User: How does a small protein grip a site where exposed strands carry greasy side chains among charged ones? The target is a Chromatiales protein with a prolyl 4-hydroxylase alpha subunit Fe(2+) 2OG dioxygenase domain, and the binder is an 87-residue minibinder.

Target: MAGLDGLNRSLLRRYQQLCDDVDTRKTHYFLGRYENTYISKHRIPEVSQILDRVIARAADQTGVPTDKLQAGFWFNAMGLGHTTTRHRHDDDDELLSAVYYLCVPEDSGNLLLYTEASPLVIEPVAGLLVCFDPTCEHEVTRNNSDHLRLSIGINVGPYPAPTD

Starting binder: RRRRRITVTIFRIGDDDDDDDELTLEIDPDEDDDDDDDDKKNFGMVLRIPGGASIVFRLSGVDEDEIEIVIEPAQELLREYIRRRRR

This is the structural model for those sequences.
């Protein structure tokens, strides 16, 4: 298995090949861009290395065995001037949220995790994985660079998904 | 309105096999503060750093400025952990 730099290069290459493919779905259109780009896992299988780590953390925190958990993921691509709007993951079945960072230029925005008082500020670097409670409100501040900021959002929930 | 503990865990992917390489910050609202002084709160925080040490804060009846004094060292440790280079 390639090291961290190799994994990130492979994920970036897959993203670049697939982000505008006909099968790729984009959602959460705010402030002039889509915040979420969904690429099917079978087309980017390297992502399982990251998803498995988040699933393991969720299992440790909740006691749910890993074979009863599943992870969804999406890419968040931020260009110059973009933000990610303040939100939380409000589905009743989500157990853990995470962000993995592929590309983080200088002055490209920070993750704010909202607490009771001041937000916790995460100044990320490529290769960082941050896990937090799905109901924690968060946002990403403006990318002031003219380079791509690229991250993967992840939610872990039960497997199989609960039927309504 | 529901209040809940916030747990943040930070890793670097591609490292060794060891959980000692993670940093965890737990922020715990101790209780509902419903009196007329809405700028006072209870604050709890646990920071678990690599190597297993923990720093615990428990504050009662504090304002936002007082909470920020406690959060600032935790922010600095977080920044240092994120920026450290692997050898």
């Amino acid at each position: 298995m390639a090291g961290l730099d190799g994994l990130n290069r492979s994920l970036l290459r897959r993203y670049q090949q697939l982000c505008d493919d006909v099968d790729t779905r984009k959602t959460h259109y705010f402030l002039g861009r889509y915040e979420n780009t969904y690429i099917s896992k079978h087309r980017i299988p390297e992502v399982s290395q990251i998803l498995d780590r988040v699933i393991a953390r969720a299992a440790d925190q909740t006691g749910v065995p890993t074979d009863k958990l599943q992870a969804g993921f999406w890419f968040n691509a931020m260009g110059l001037g973009h933000t990610t709007t303040r939100h939380r993951h409000d589905d009743d079945d989500e157990l853990l949220s995470a962000v993995y960072y592929l590309c983080v230029p200088e002055d490209s925005g920070n993750l704010l995790l909202y607490t009771e008082a001041s937000p916790l500020v995460i100044e990320p670097v490529a290769g960082l994985l941050v896990c937090f409670d799905p109901t924690c409100e968060h946002e990403v501040t403006r990318n002031n660079s003219d380079h791509l900021r690229l991250s993967i959002g992840i939610n872990v929930g039960p497997y199989p998904a609960p039927t309504d | 309105r529901r209040r809940r503990r916030i747990t943040v865990t930070i890793f670097r992917i591609g490292d060794d096999d060891d959980d000692d390489d993670e940093l965890t910050l737990e922020i715990d609202p101790d209780e509902d503060d419903d009196d007329d002084d809405d700028d006072k709160k209870n604050f709890g925080m646990v920071l678990r750093i690599p190597g297993g040490a923990s720093i615990v804060f428990r504050l009662s009846g504090v304002d936002e400025d007082e909470i920020e004094i406690v959060i600032e060292p935790a922010q600095e440790l977080l920044r240092e952990y994120i920026r450290r280079r692997r050898r």

Model: It has to cover the nonpolar groups while leaving the polar ones partners or water. Here the binder's first strand pairs with target L129 and C131, while its helix lies along target S118 to V125. All structures and binding changes are computed, with no measurement to confirm them. Each step alters the parent, the best binder so far.

User: Does T9S with E64F compromise recognition of the target?

Model: Yes, severely, the prediction says. Binder T9 hydrogen-bonds to target R57 and pairs backbones with C131, while binder E64 only grazes target A117. The variant has no reliable placement, and neither substitution can be singled out.

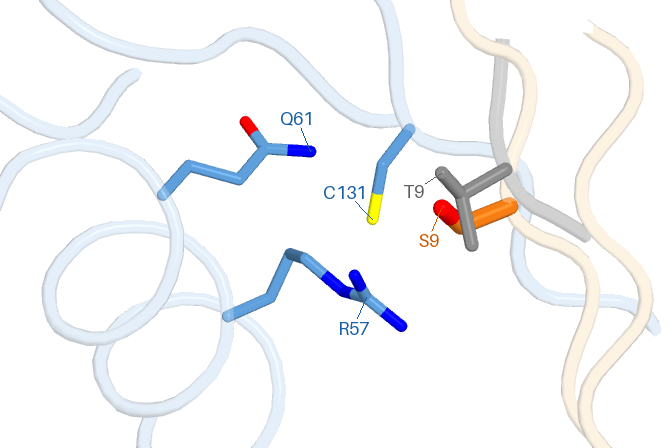
T9S near target R57, Q61 and C131, with the old side chain gray, the new one orange and target residues blue. In every panel, a dashed line is a polar contact in that particular model; a bond that most other predictions lack is treated as absent in the text.

User: Is R12F neutral as far as binding goes?

Model: No, it is predicted to be beneficial. The arginine only brushes target V125 and G127, whereas phenylalanine rests against both and L128. A ring probably suits this nonpolar patch better than a charge. Binder R86 also gains target V125, though binder I10 loses target L128. This becomes the parent.

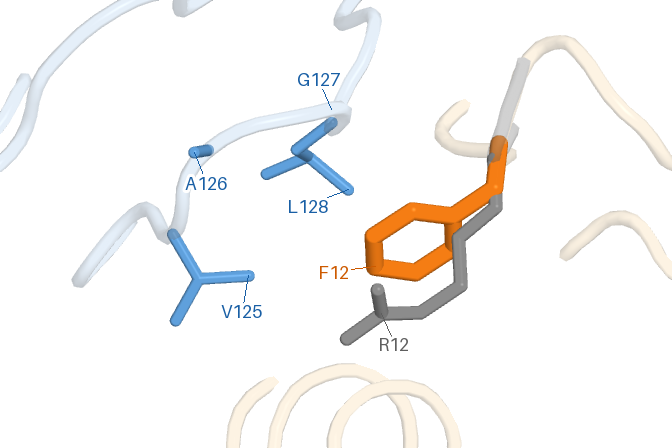
R12F beside target V125, A126, G127 and L128.

User: Does F43L with L78Y impair binding?

Model: Yes, predicted binding is badly impaired, with no dependable pose. Binder L78 touches target I122, where tyrosine may be too bulky. Binder F43 has no steady target contact, but changing it could disturb the fold.

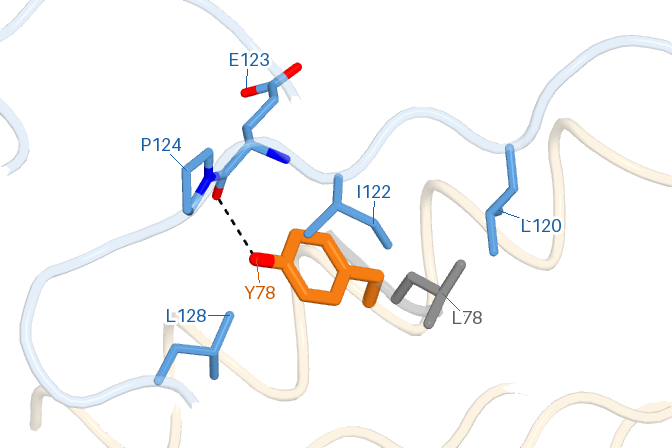
L78Y near target L120, I122 and L128.

User: Can I6L with D16P be regarded as beneficial?

Model: No, it is computed to be very detrimental, leaving the pose uncertain. Binder I6 only skims target T115, D133 and C136, and binder D16 has no lasting contact, so contacts don't explain the loss.

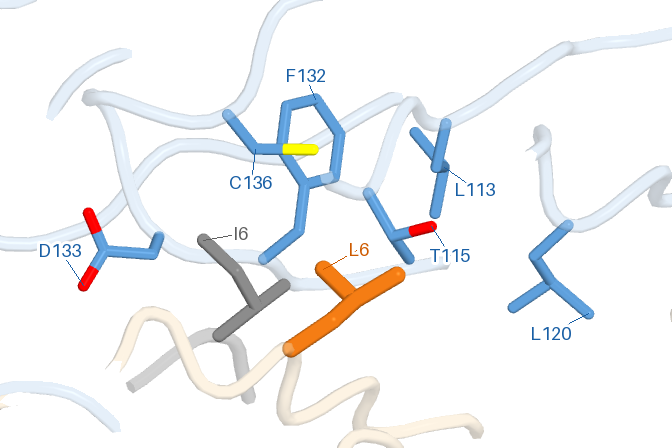
I6L near target T115, D133 and C136.

User: What is your best estimate: does I13Y strengthen, weaken or preserve binding?

Model: It weakens it greatly, by this estimate. Binder I13 nestles among target L4, R53, Y100 and L129, but the variant finds no convincing pose. The larger, polar-tipped ring probably doesn't fit that recess.

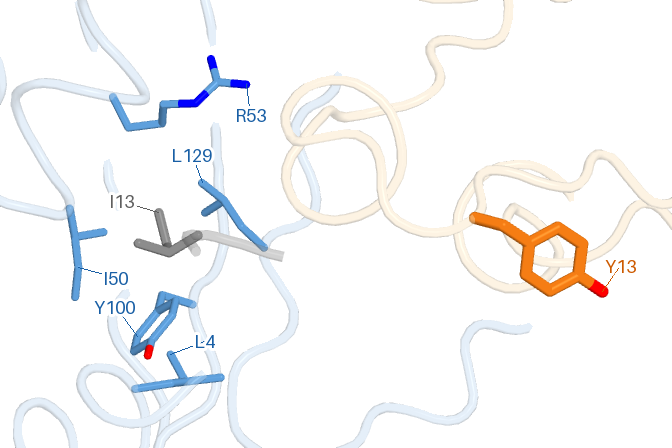
I13Y on the parent's pose, among target L4, I50, R53, Y100 and L129.

User: Is the F11P and I82M variant a weaker or stronger partner?

Model: Far weaker, the model suggests, with no settled placement. Binder F11 lies against target R53, L129 and C131 and pairs backbones with L129. Proline lacks both the ring's aromatic face and an amide hydrogen, making it a plausible culprit, but binder I82, against target V125 and L128, changes too.

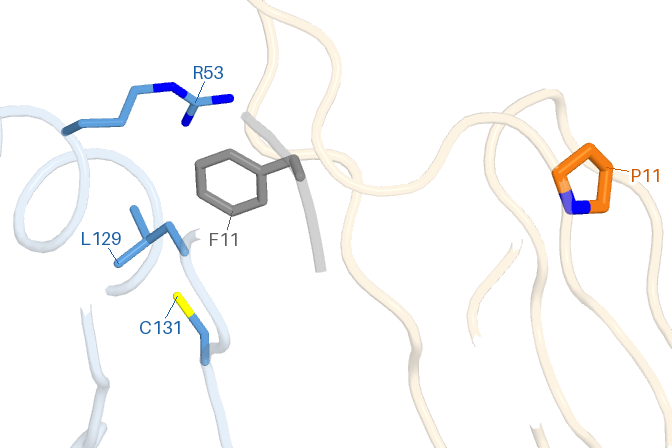
F11P on the parent's pose, near target R53, L129 and C131.

User: Does I27S with D30E compromise recognition?

Model: Yes, predicted recognition suffers heavily, and the pose becomes unreliable. Binder I27 leans on target T115, and binder D30 lies at the edge of target E116. Serine offers less nonpolar surface and glutamate may bring like charges closer; either could matter.

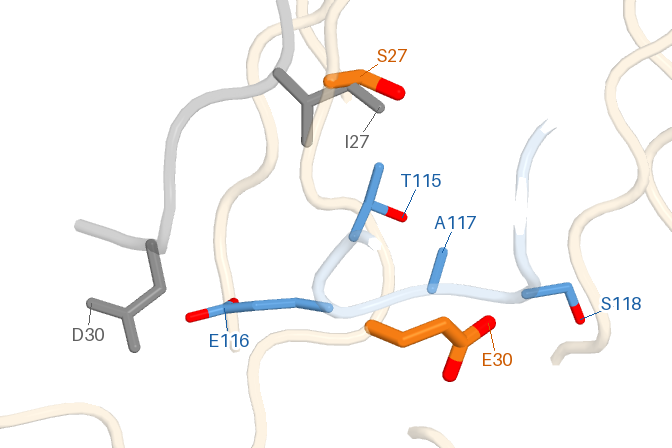
I27S and D30E on the parent's pose, near target T115, E116 and A117.

User: Is R5V with E22L a neutral change?

Model: No, it is predicted to be strongly detrimental. Binder position 5 hardly touches target D133 before or after, but L22 cannot keep E22's salt bridge to target R57. Binder T7 also loses its backbone bond to target D133. Those polar losses seem to outweigh new contacts with target L120 and L128.

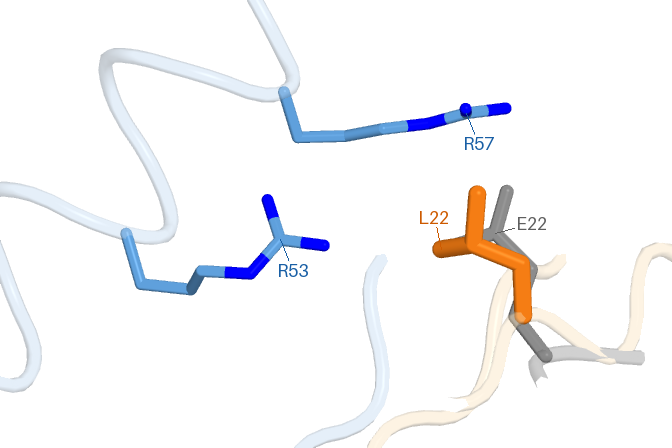
E22L beside target R53 and R57.

User: Does E22D with I82M impair binding?

Model: Yes, sharply in the model, which cannot place the binder with certainty. Aspartate keeps the charge but may fall short of target R57, while flexible methionine may sit less well against target V125 and L128.

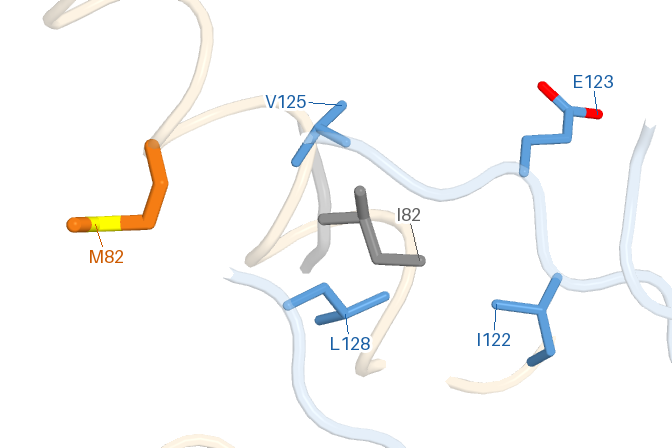
I82M on the parent's pose, near target I122, V125 and L128.

User: Would V8A with I27Q benefit engagement?

Model: No, a large loss is predicted, with no trustworthy pose. Binder V8 covers target L113, and binder I27 meets target T115. One shrinks and the other turns polar, so both may give up hydrophobic contact.

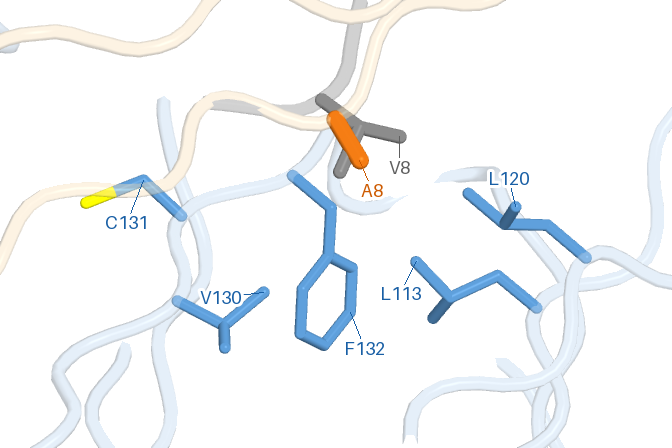
V8A near target L113, L120 and V130.

User: By your estimate, does T9S with I67M strengthen, weaken or preserve binding?

Model: It weakens it, by this estimate. Binder S9 keeps the backbone bond to target C131 but loses threonine's hydrogen bond and packing with target R57. Binder M67 only grazes target A117, which I67 sat against. Both losses may contribute, despite binder I13 gaining target I50.

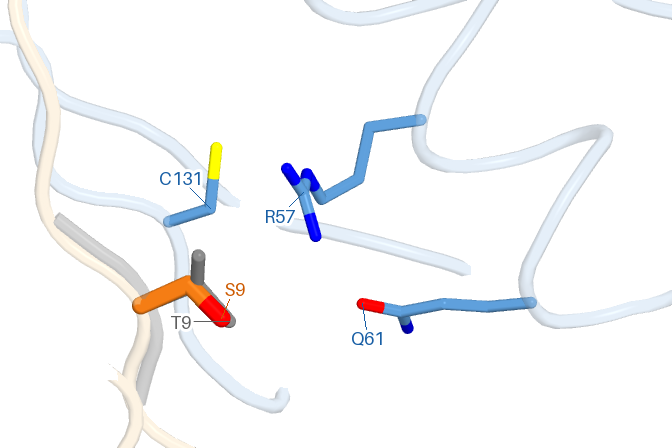
T9S beside target R57, Q61 and C131.

User: Is the R86P variant a weaker or stronger partner?

Model: Much weaker, it appears from the prediction, with no clear pose. Binder R86 touches target V125 from just past the helix. Proline may constrain the backbone awkwardly there, though the contacts alone don't account for so large a drop.

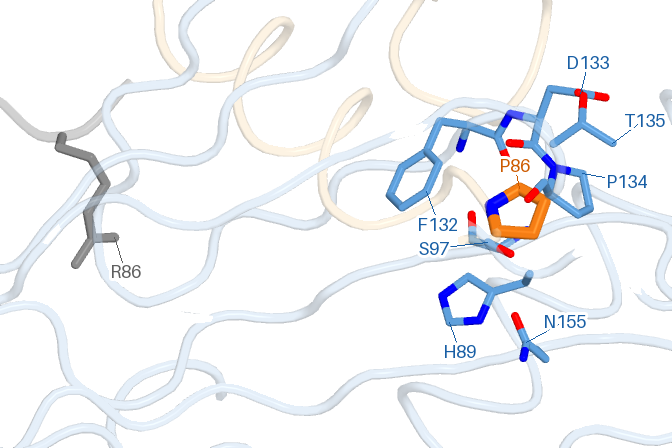
R86P on the parent's pose, with target residues including F132, D133 and P134.

User: Does T9Y with F12S compromise recognition?

Model: Yes, it is predicted to be deeply compromised, and the placement is doubtful. Tyrosine may crowd target R57, while serine removes the ring covering target V125, G127 and L128. Their shares can't be separated.

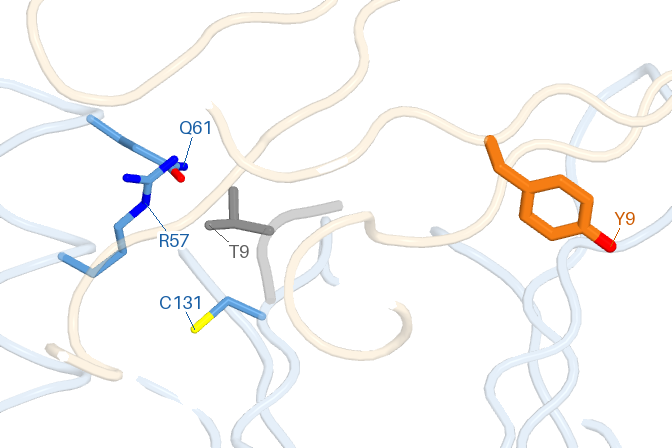
T9Y on the parent's pose, near target R57, Q61 and C131.

User: Is R86S neutral for binding?

Model: Yes, about neutral as computed, so the parent stays. Serine still touches target V125, while binder I13 and D15 gain target I50 and M1 respectively. Arginine seems dispensable, which suggests the earlier loss was specific to proline.

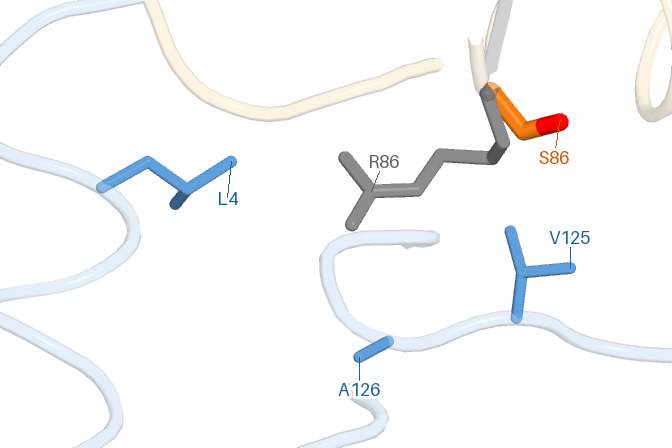
R86S near target L4, V125 and A126.

User: Does E22D with I82L impair binding?

Model: Yes, predicted binding falls steeply, without a credible pose. Again the acid facing target R57 shortens and the side chain on target V125 and L128 changes shape. E22D recurs as a suspect, but it is never tried alone.

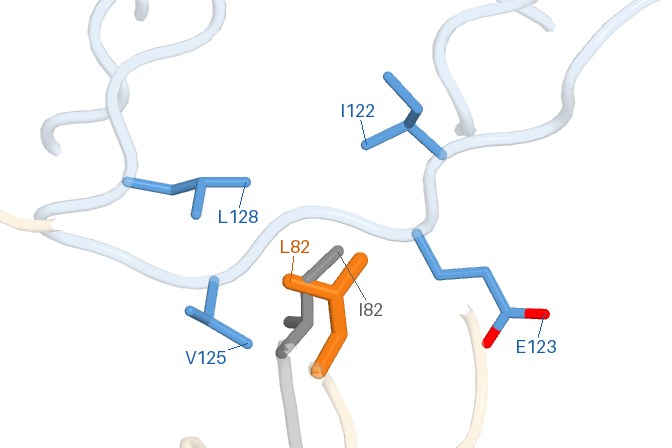
I82L near target I122, V125 and L128.

User: Can D17P with L78I be considered beneficial?

Model: Yes, the pair is predicted to help. Binder D17 has no steady contact, but P17 rests on target R53, and the backbones of binder I13 and D15 now hydrogen-bond to that arginine. Binder I13 also trades target L129 for I50. Binder I78 touches target I122 more lightly than leucine does. Proline may organize the loop, though neither substitution is isolated. Both enter the parent.

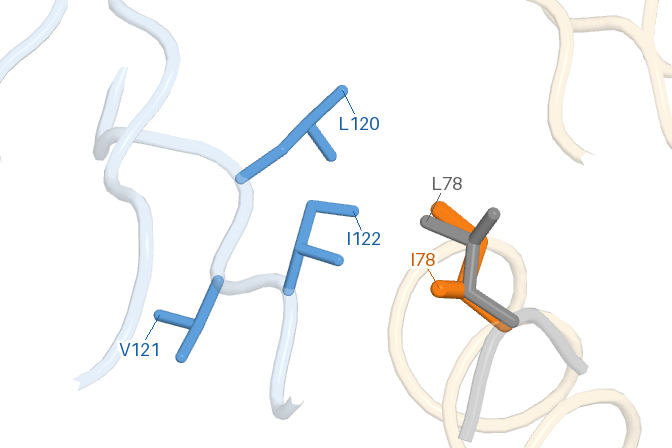
L78I beside target L120, V121 and I122.

User: What is your estimate for F12L with K41R: stronger, weaker or preserved binding?

Model: Weaker, by this estimate. Binder R41 keeps lysine's salt bridge to target E116, but binder L12 holds only target G127 and L128, losing V125. Nearby contacts with target C131 and L4 also go, as does binder D15's bond to target R53. The smaller side chain at 12 is the likelier cause.

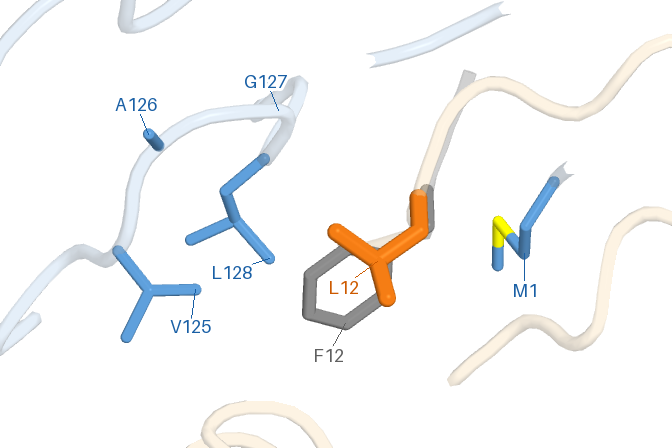
F12L beside target V125, G127 and L128.

User: Is the I13L and P29M variant a weaker or stronger partner?

Model: Stronger, the prediction indicates. Binder L13 keeps isoleucine's contacts with target L4, I50, R53 and Y100, and its backbone bonds to R53 and G127. Binder M29 lies against target E116 and A117, where proline hardly reaches. Binder R4 gains a salt bridge to target E116 and a hydrogen bond to the T135 backbone, although binder E31 brings a like charge near E116 and binder I27 loses target T115. The new contacts plausibly explain the gain, but credit stays shared. Both substitutions are kept.

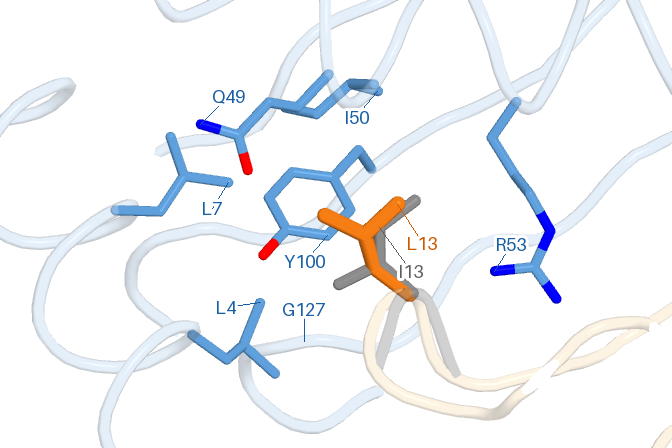
I13L among target L4, I50, R53, Y100 and G127.

User: Which design is best overall?

Model: That one, carrying R12F, I13L, D17P, P29M and L78I. Its modelled interface is confident, and it is predicted to bind far better than the start.

Final binder: RRRRRITVTIFFLGDDPDDDDELTLEIDMDEDDDDDDDDKKNFGMVLRIPGGASIVFRLSGVDEDEIEIVIEPAQELIREYIRRRRR

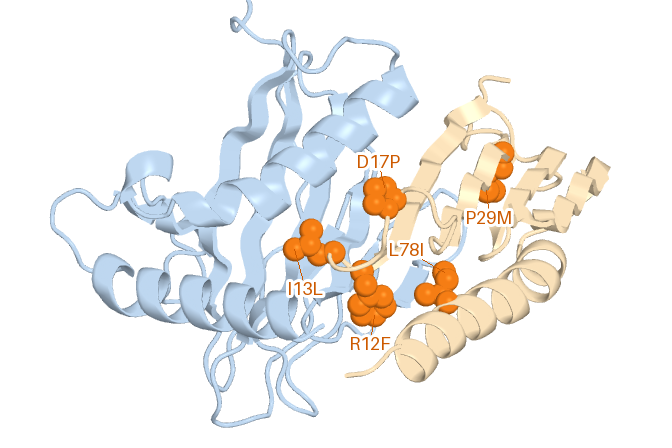
The final complex, with the target pale blue, the binder pale orange and side chains that differ from the start as orange spheres.

User: What does this target want from a binder?

Model: The predictions favor a strand paired with target G127, L129 and C131, bearing nonpolar V8, I10 and F11, with phenylalanine at binder position 12 over target V125 and L128. Binder position 13 suits leucine or isoleucine in the recess by target L4 and Y100. Target R53 takes backbone hydrogen bonds from the loop holding binder P17, while target R57 seems to prefer binder T9 and E22. Binder R4 and M29 meet target E116, and the helix contributes I82 against target L128 and R79 opposite target E123.

They disfavor tyrosine at binder position 13 and proline at 86. Less certainly, since these changes come in pairs, they argue against proline at 11, tyrosine at 9 or 78, smaller residues at 8, 9 or 12, polar ones at 27, and replacing E22 or I82.